Researcher: The target is a class II aldolase/adducin family protein from Methanobrevibacter.

Target sequence: MNDDVSKLIEVCNNIYDRQLVSGKSGNVSIRLGDYIAITPTLKPINGLNEKEIVLVDMDGNSLTNGDPSSEVGMHLGIYKKRDDINAIIHTHSPYATGFSFNYEKLKILEDYSKFYNINLSSVDYENPGSKELALKASEKIIKNDALILKKHGILCAGKNLKETESLIIFIEESAKTKFISIMLNSVKDIE

Starting minibinder: MLKIKQENLDEFDKLSPKKQKKFKEAFDEAVELLINGMSSKSQEDKDHTGNVIFEDLLELFNS

Modelled complex:
Amino acid sequence: MNDDVSKLIEVCNNIYDRQLVSGKSGNVSIRLGDYIAITPTLKPINGLNEKEIVLVDMDGNSLTNGDPSSEVGMHLGIYKKRDDINAIIHTHSPYATGFSFNYEKLKILEDYSKFYNINLSSVDYENPGSKELALKASEKIIKNDALILKKHGILCAGKNLKETESLIIFIEESAKTKFISIMLNSVKDIE
Amino acid sequence: MLKIKQENLDEFDKLSPKKQKKFKEAFDEAVELLINGMSSKSQEDKDHTGNVIFEDLLELFNS
Repeated sequence: MNDDVSKLIEVCNNIYDRQLVSGKSGNVSIRLGDYIAITPTLKPINGLNEKEIVLVDMDGNSLTNGDPSSEVGMHLGIYKKRDDINAIIHTHSPYATGFSFNYEKLKILEDYSKFYNINLSSVDYENPGSKELALKASEKIIKNDALILKKHGILCAGKNLKETESLIIFIEESAKTKFISIMLNSVKDIE
Repeated sequence: MLKIKQENLDEFDKLSPKKQKKFKEAFDEAVELLINGMSSKSQEDKDHTGNVIFEDLLELFNS
């Protein structure tokens, strides 16, 4: 319990330091048997202590003090669809999210995922925190490990926090690498 | 309007006039490519994305 929650907090600090989240954006959870541990609502995820992490049962009941992330429904829906998923990370990754607002740019990310054998799909826009978003994400996760939540952010699900963190970082770094390549071709004579 | 952090503006001010001109061209293109379509995102998310791009371009122009 405490070791798993400490690892969750460490991942939250890492994705914050990598600027994948800002302000109160982003949420991270892990499966703990019949419960999940998830980041709280309305708080920055960097610098959290263990008492601020919320335990939630699979029916959505909070088992500890505090209110879970507003995206807890999406996390629970995904855990119910895939028993092999034990970690979920959701970010507002700047480059990858930016690409998701334009079909041709989104295709660049999808082509990258195919080249690297990443099971990635996109989810049409639904209001953040909505039941509709949770349902659509839960359907897409059945065959995927990464979801581009169009015009919203990125979600990765995996067997553990370490693999899930590596995947969401890789997706954003791939988007950034492609963006920088485009900019270098457009801005000649940088010296 | 994107709110760029003062420390990023201070680093921009250290670039030569030639680099400042090229930087502005790159940043304006980046805003058009990645930010101007973000109708459903909060201003905080747009500012964050803008500052991430600004910082990354500063690294390119200082490398």

Modeller: All structures and binding effects here are computed predictions, not experimental measurements.

Researcher: Does glutamate in place of the binder's Asp45 hurt binding?

Modeller: No, it is predicted to help. From the binder's third helix, Asp45 hydrogen-bonds to target His92. Glutamate keeps that bond and also packs against the histidine, probably thanks to its extra methylene group. This design becomes the reference.

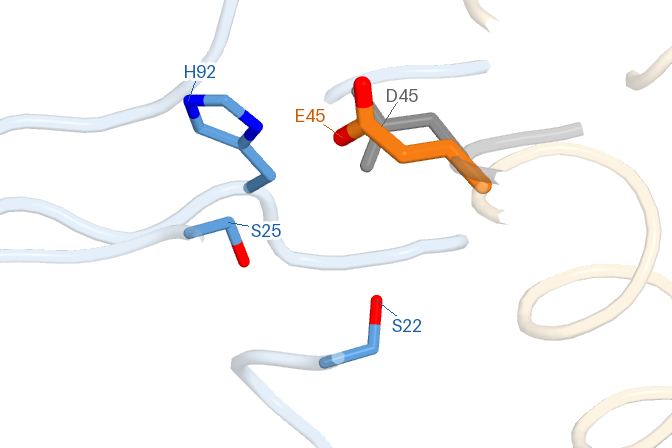
Glutamate in place of Asp45 near target Ser22, Ser25 and His92, with the old side chain gray, the new one orange and target residues blue. Only one of the repeated predictions is pictured each time, with dashes for its possible hydrogen bonds; the discussion ignores those that don't recur across predictions.

Researcher: State how methionine in place of Leu33, glycine in place of Leu34 and isoleucine in place of Val52 alter the interaction.

Modeller: The predicted interaction is greatly diminished, with no reliable bound arrangement. In the reference, the two second-helix leucines cover a largely hydrophobic target patch including Tyr95, Phe99, Phe179 and Ile182, while Val52 meets target Gln19, Pro94 and Tyr95. Glycine removes a side chain and tends to destabilize helices, but the three effects cannot be separated.

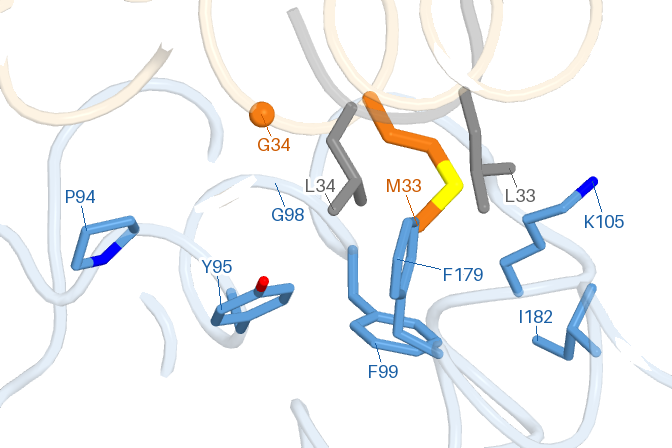
Methionine in place of Leu33 and glycine in place of Leu34, with target Tyr95, Phe99, Lys105 and Phe179.

Researcher: What's the likely effect of threonine in place of Leu34 alone?

Modeller: Likely a large loss in binding. Leucine touches target Tyr95, Gly98, Phe99 and Phe179, whereas threonine reaches only Gly98 and Phe179. A short, polar side chain appears to fill this aromatic pocket poorly, so Leu34 stays.

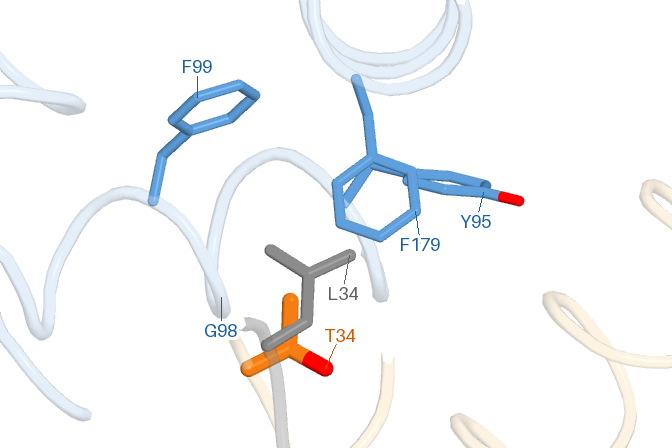
Threonine in place of Leu34, with target Tyr95, Gly98, Phe99 and Phe179.

Researcher: Are lysine in place of Glu44 and alanine in place of Glu45 likely to hurt the interaction?

Modeller: Yes, they likely hurt it badly, and the binder finds no convincing placement. Glu44 only grazes target Gly23, but Glu45 supplies a hydrogen bond to target His92 that alanine's side chain cannot make. That is a plausible cause, though the charge reversal next door may contribute.

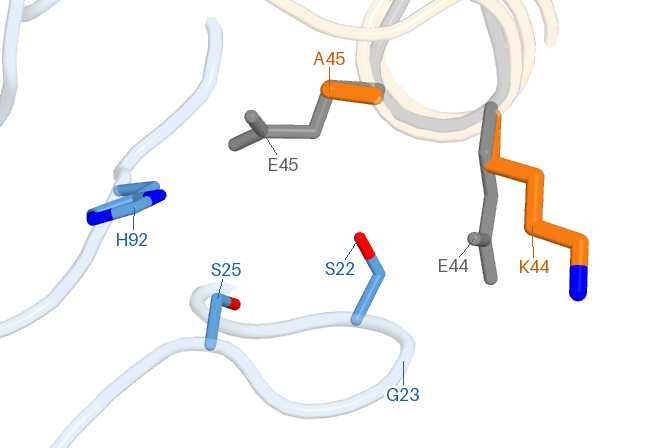
Lysine in place of Glu44 and alanine in place of Glu45, with target Ser22, Gly23 and His92.

Researcher: Comment on whether arginine in place of Thr49, with asparagine in place of Ser63, favours binding.

Modeller: The pair strongly disfavours predicted binding, leaving the complex unresolved. Thr49 rests on target Pro94, where a long, charged arginine may not fit. Ser63, at the binder's tail, has no lasting target contact, making it the less likely cause.

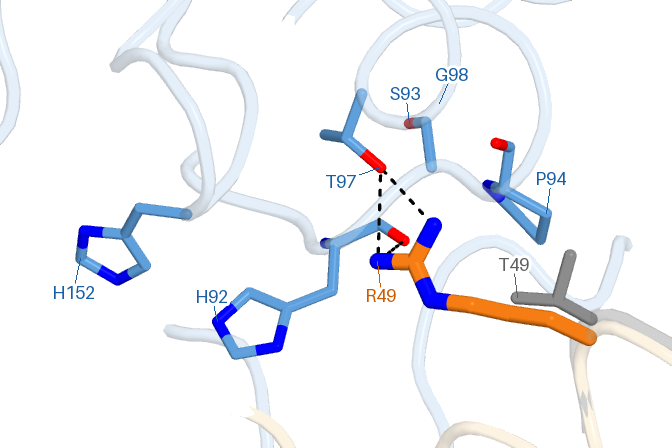
Arginine in place of Thr49, with target His92, Pro94 and Thr97.

Researcher: Can a design with leucine in place of Glu29 and proline in place of Gly37 out-bind the reference?

Modeller: Yes, by a wide predicted margin. Leu29 gives up glutamate's hydrogen bond to target Ser186 but keeps the contact with Met183, a nonpolar neighbour that should suit it better. In the binder's loop, Pro37 packs against target Phe101, which glycine hardly reached, and may also stiffen the backbone. Either mutation could drive the gain, and both enter the reference.

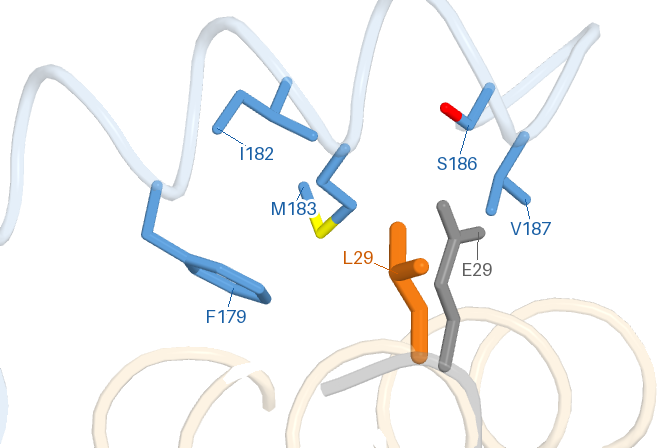
Leucine in place of Glu29, with target Phe179, Ile182, Met183 and Ser186.

Researcher: Do aspartate in place of Ser40, phenylalanine in place of Lys41 and proline in place of Ser42 hurt binding?

Modeller: No, together these loop mutations are predicted to help. Position 40 loses its hydrogen bond to the target's Lys151 backbone, and position 41 loses those to target His92 and the His152 backbone. Phe41 instead nestles against target His92, Thr97, Phe101 and His152, while position 42 has no steady contact before or after. Aromatic packing may outweigh the lost bonds, although its share is not isolated. All three are carried forward.

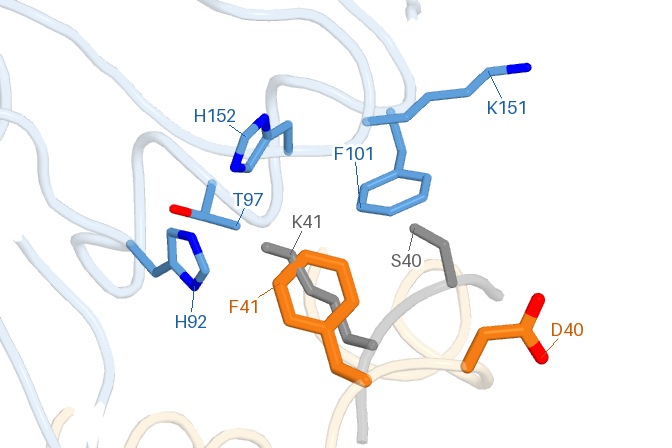
Aspartate in place of Ser40 and phenylalanine in place of Lys41, with target His92, Thr97, Phe101, Lys151 and His152.

Researcher: How do phenylalanine in place of Leu29 and valine in place of Leu34 alter the interaction?

Modeller: It is sharply diminished in the prediction. Leu29 now lies against target Phe179, Ile182 and Met183, and phenylalanine adds Ser186 and Val187. Val34, however, retains only target Phe179. That echoes threonine at the same position, suggesting that short, branched side chains underfill the pocket even when nonpolar.

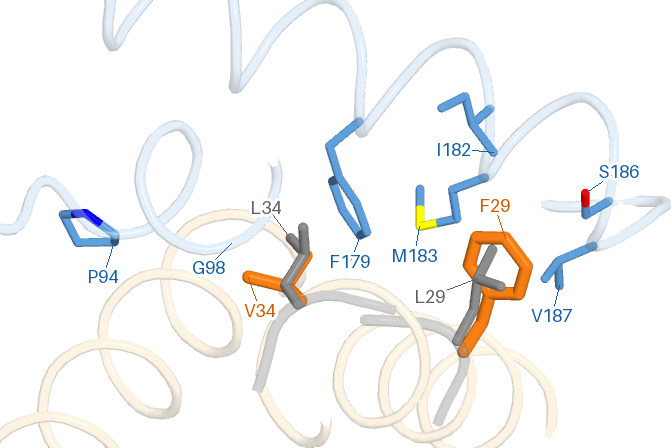
Phenylalanine in place of Leu29 and valine in place of Leu34, with target Gly98, Phe179, Met183 and Val187.

Researcher: What's the likely effect of proline in place of Val52?

Modeller: Likely a severe loss, with no dependable binding geometry. Val52 sits within the third helix, against target Gln19 and Pro94. Proline lacks the backbone hydrogen a helix needs there, so it probably distorts this binding surface.

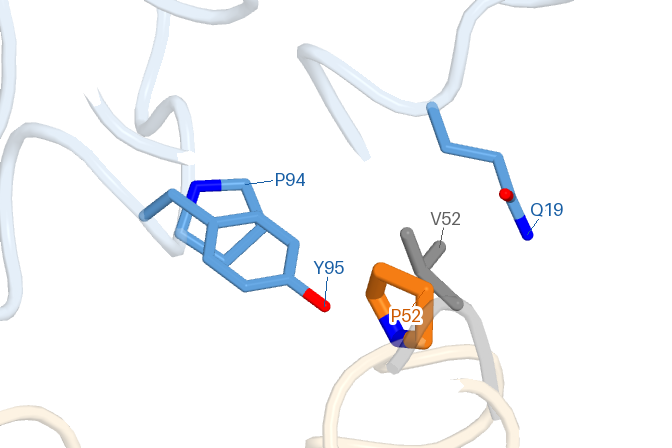
Proline in place of Val52, with target Gln19, Pro94 and Tyr95.

Researcher: Would leucine in place of Lys22 and phenylalanine in place of Glu45 hurt the interaction?

Modeller: Yes, they likely hurt it greatly. Lys22, in the second helix, only brushes target Val187, whereas leucine contacts Ile190. Phe45 packs against target His92 and Thr97 but cannot hydrogen-bond to the histidine. The binder's Leu29 also loses target Phe179 and Ile182. The missing bond may matter, but neither mutation appears alone.

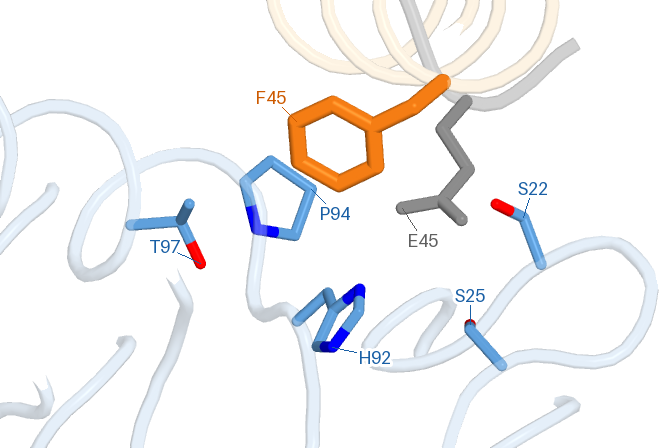
Phenylalanine in place of Glu45, with target His92, Pro94 and Thr97.

Researcher: Does phenylalanine in place of Leu34 favour or disfavour binding?

Modeller: It disfavours predicted binding, though less than threonine did. The ring keeps all of leucine's partners, but the binder's Ala26 loses target Met183, and Leu29 loses target Phe179 and Ile182. The extra bulk may shift the second helix, so the pocket seems to prefer leucine's size and shape.

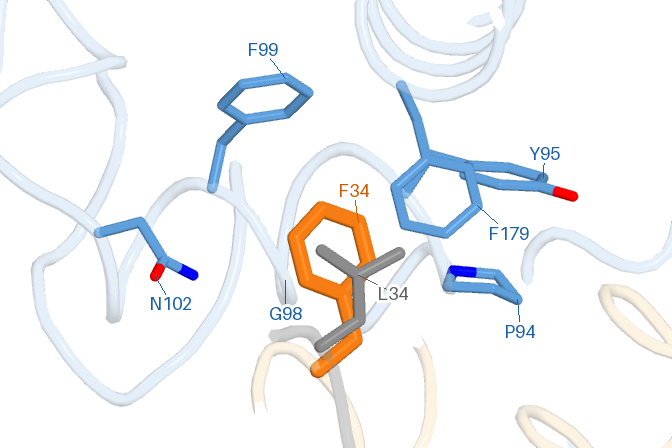
Phenylalanine in place of Leu34, with target Tyr95, Gly98, Phe99 and Phe179.

Researcher: Can threonine in place of Glu45, alanine in place of Thr49 and tryptophan in place of Ile53 out-bind the reference?

Modeller: No, the design is predicted to fall far short, with no trustworthy docking. In the reference, these third-helix residues meet target His92, Pro94 and Tyr95, respectively. Shortening the first two could remove contacts, and tryptophan could crowd the tyrosine, but their individual effects are unknown.

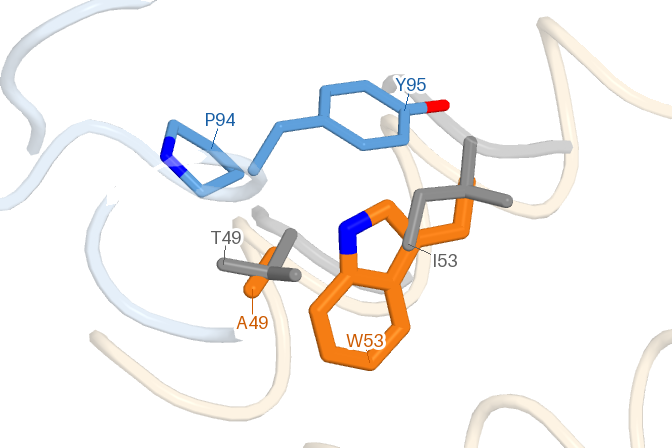
Alanine in place of Thr49 and tryptophan in place of Ile53, with target Pro94 and Tyr95.

Researcher: Do isoleucine in place of Leu29 and serine in place of Ala30 hurt binding?

Modeller: Yes, predicted binding drops steeply. Ile29 touches only target Ser186, giving up Phe179, Ile182 and Met183. Ser30 still meets target Phe179 but brings a hydroxyl to a nonpolar surface. The binder's Leu33 and Leu34 also lose target Phe99, so either mutation may unsettle the helix's packing.

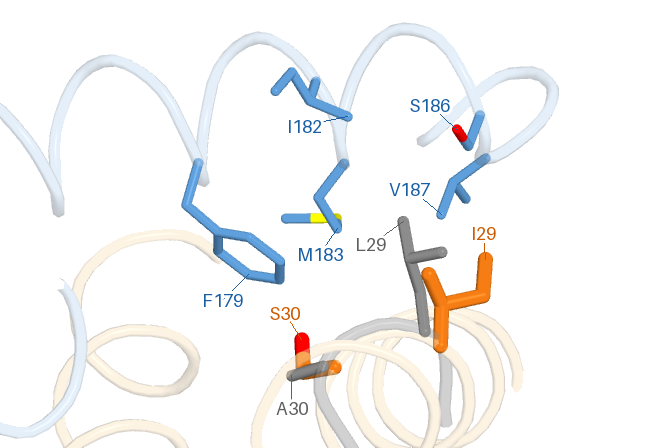
Isoleucine in place of Leu29 and serine in place of Ala30, with target Phe179, Ile182, Met183 and Ser186.

Researcher: State how glutamine in place of Glu44 alters the interaction.

Modeller: It leaves the predicted interaction essentially unaltered. Glutamate skims target Ser22 and Gly23, while glutamine packs against Ser22 and hydrogen-bonds to it. That bond brings no evident gain, perhaps because water competes for it. The reference keeps Glu44.

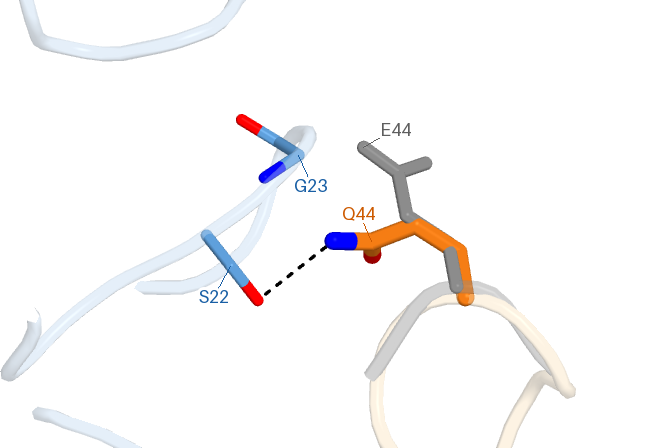
Glutamine in place of Glu44, with target Ser22 and Gly23.

Researcher: What's the likely effect of leucine in place of Glu55?

Modeller: Likely no real change. In the reference, this third-helix glutamate makes only glancing contact with target Gln19, and leucine finds no steady partner. There seems little to lose or gain, and Glu55 stays.

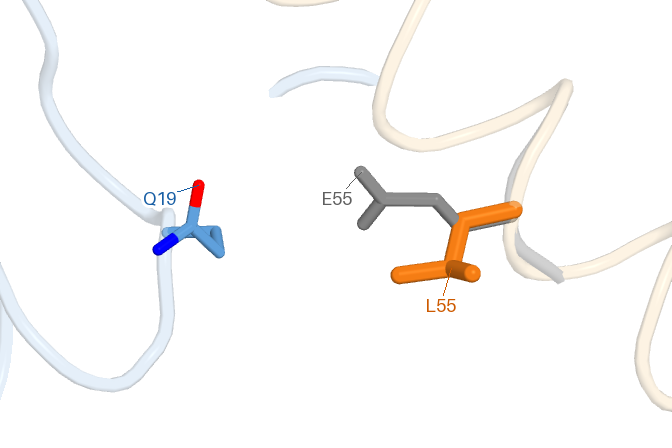
Leucine in place of Glu55, with target Gln19.

Researcher: Which design is best overall?

Modeller: The one carrying Leu29, Pro37, Asp40, Phe41, Pro42 and Glu45. It is predicted to bind far better than the start, with a confidently modelled interface.

Final sequence: MLKIKQENLDEFDKLSPKKQKKFKEAFDLAVELLINPMSDFPQEEKDHTGNVIFEDLLELFNS

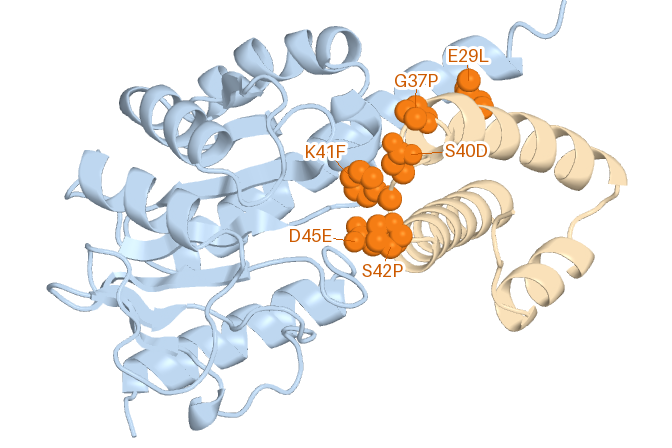
The whole final complex, with the target pale blue, the binder pale orange and side chains that differ from the start as orange spheres.

Researcher: What does this target want from a binder?

Modeller: The predictions favour well-fitted nonpolar side chains on the second helix: leucine at binder position 34, among target Tyr95, Gly98, Phe99 and Phe179, with Leu29, Ala30 and Leu33 covering the surface around target Phe179, Ile182 and Met183. In the loop, they favour designs with Pro37 and Phe41 against target Phe101, although each arrived alongside other mutations.

On the third helix, they favour glutamate at 45 for its hydrogen bond to target His92, and keeping the modestly sized Thr49, Val52 and Ile53 over target Pro94 and Tyr95. The binder's His48 bond to the target's Gln19 backbone and its Asp56 salt bridge to target Lys176 are present at both start and finish, but untested. Positions 44 and 55 each tolerate a substitution.

The predictions argue against shrinking or enlarging Leu34, placing proline at 52 and, less certainly, removing the acid at 45 or putting a long, charged residue at 49. Fit appears to matter more than simply adding contacts.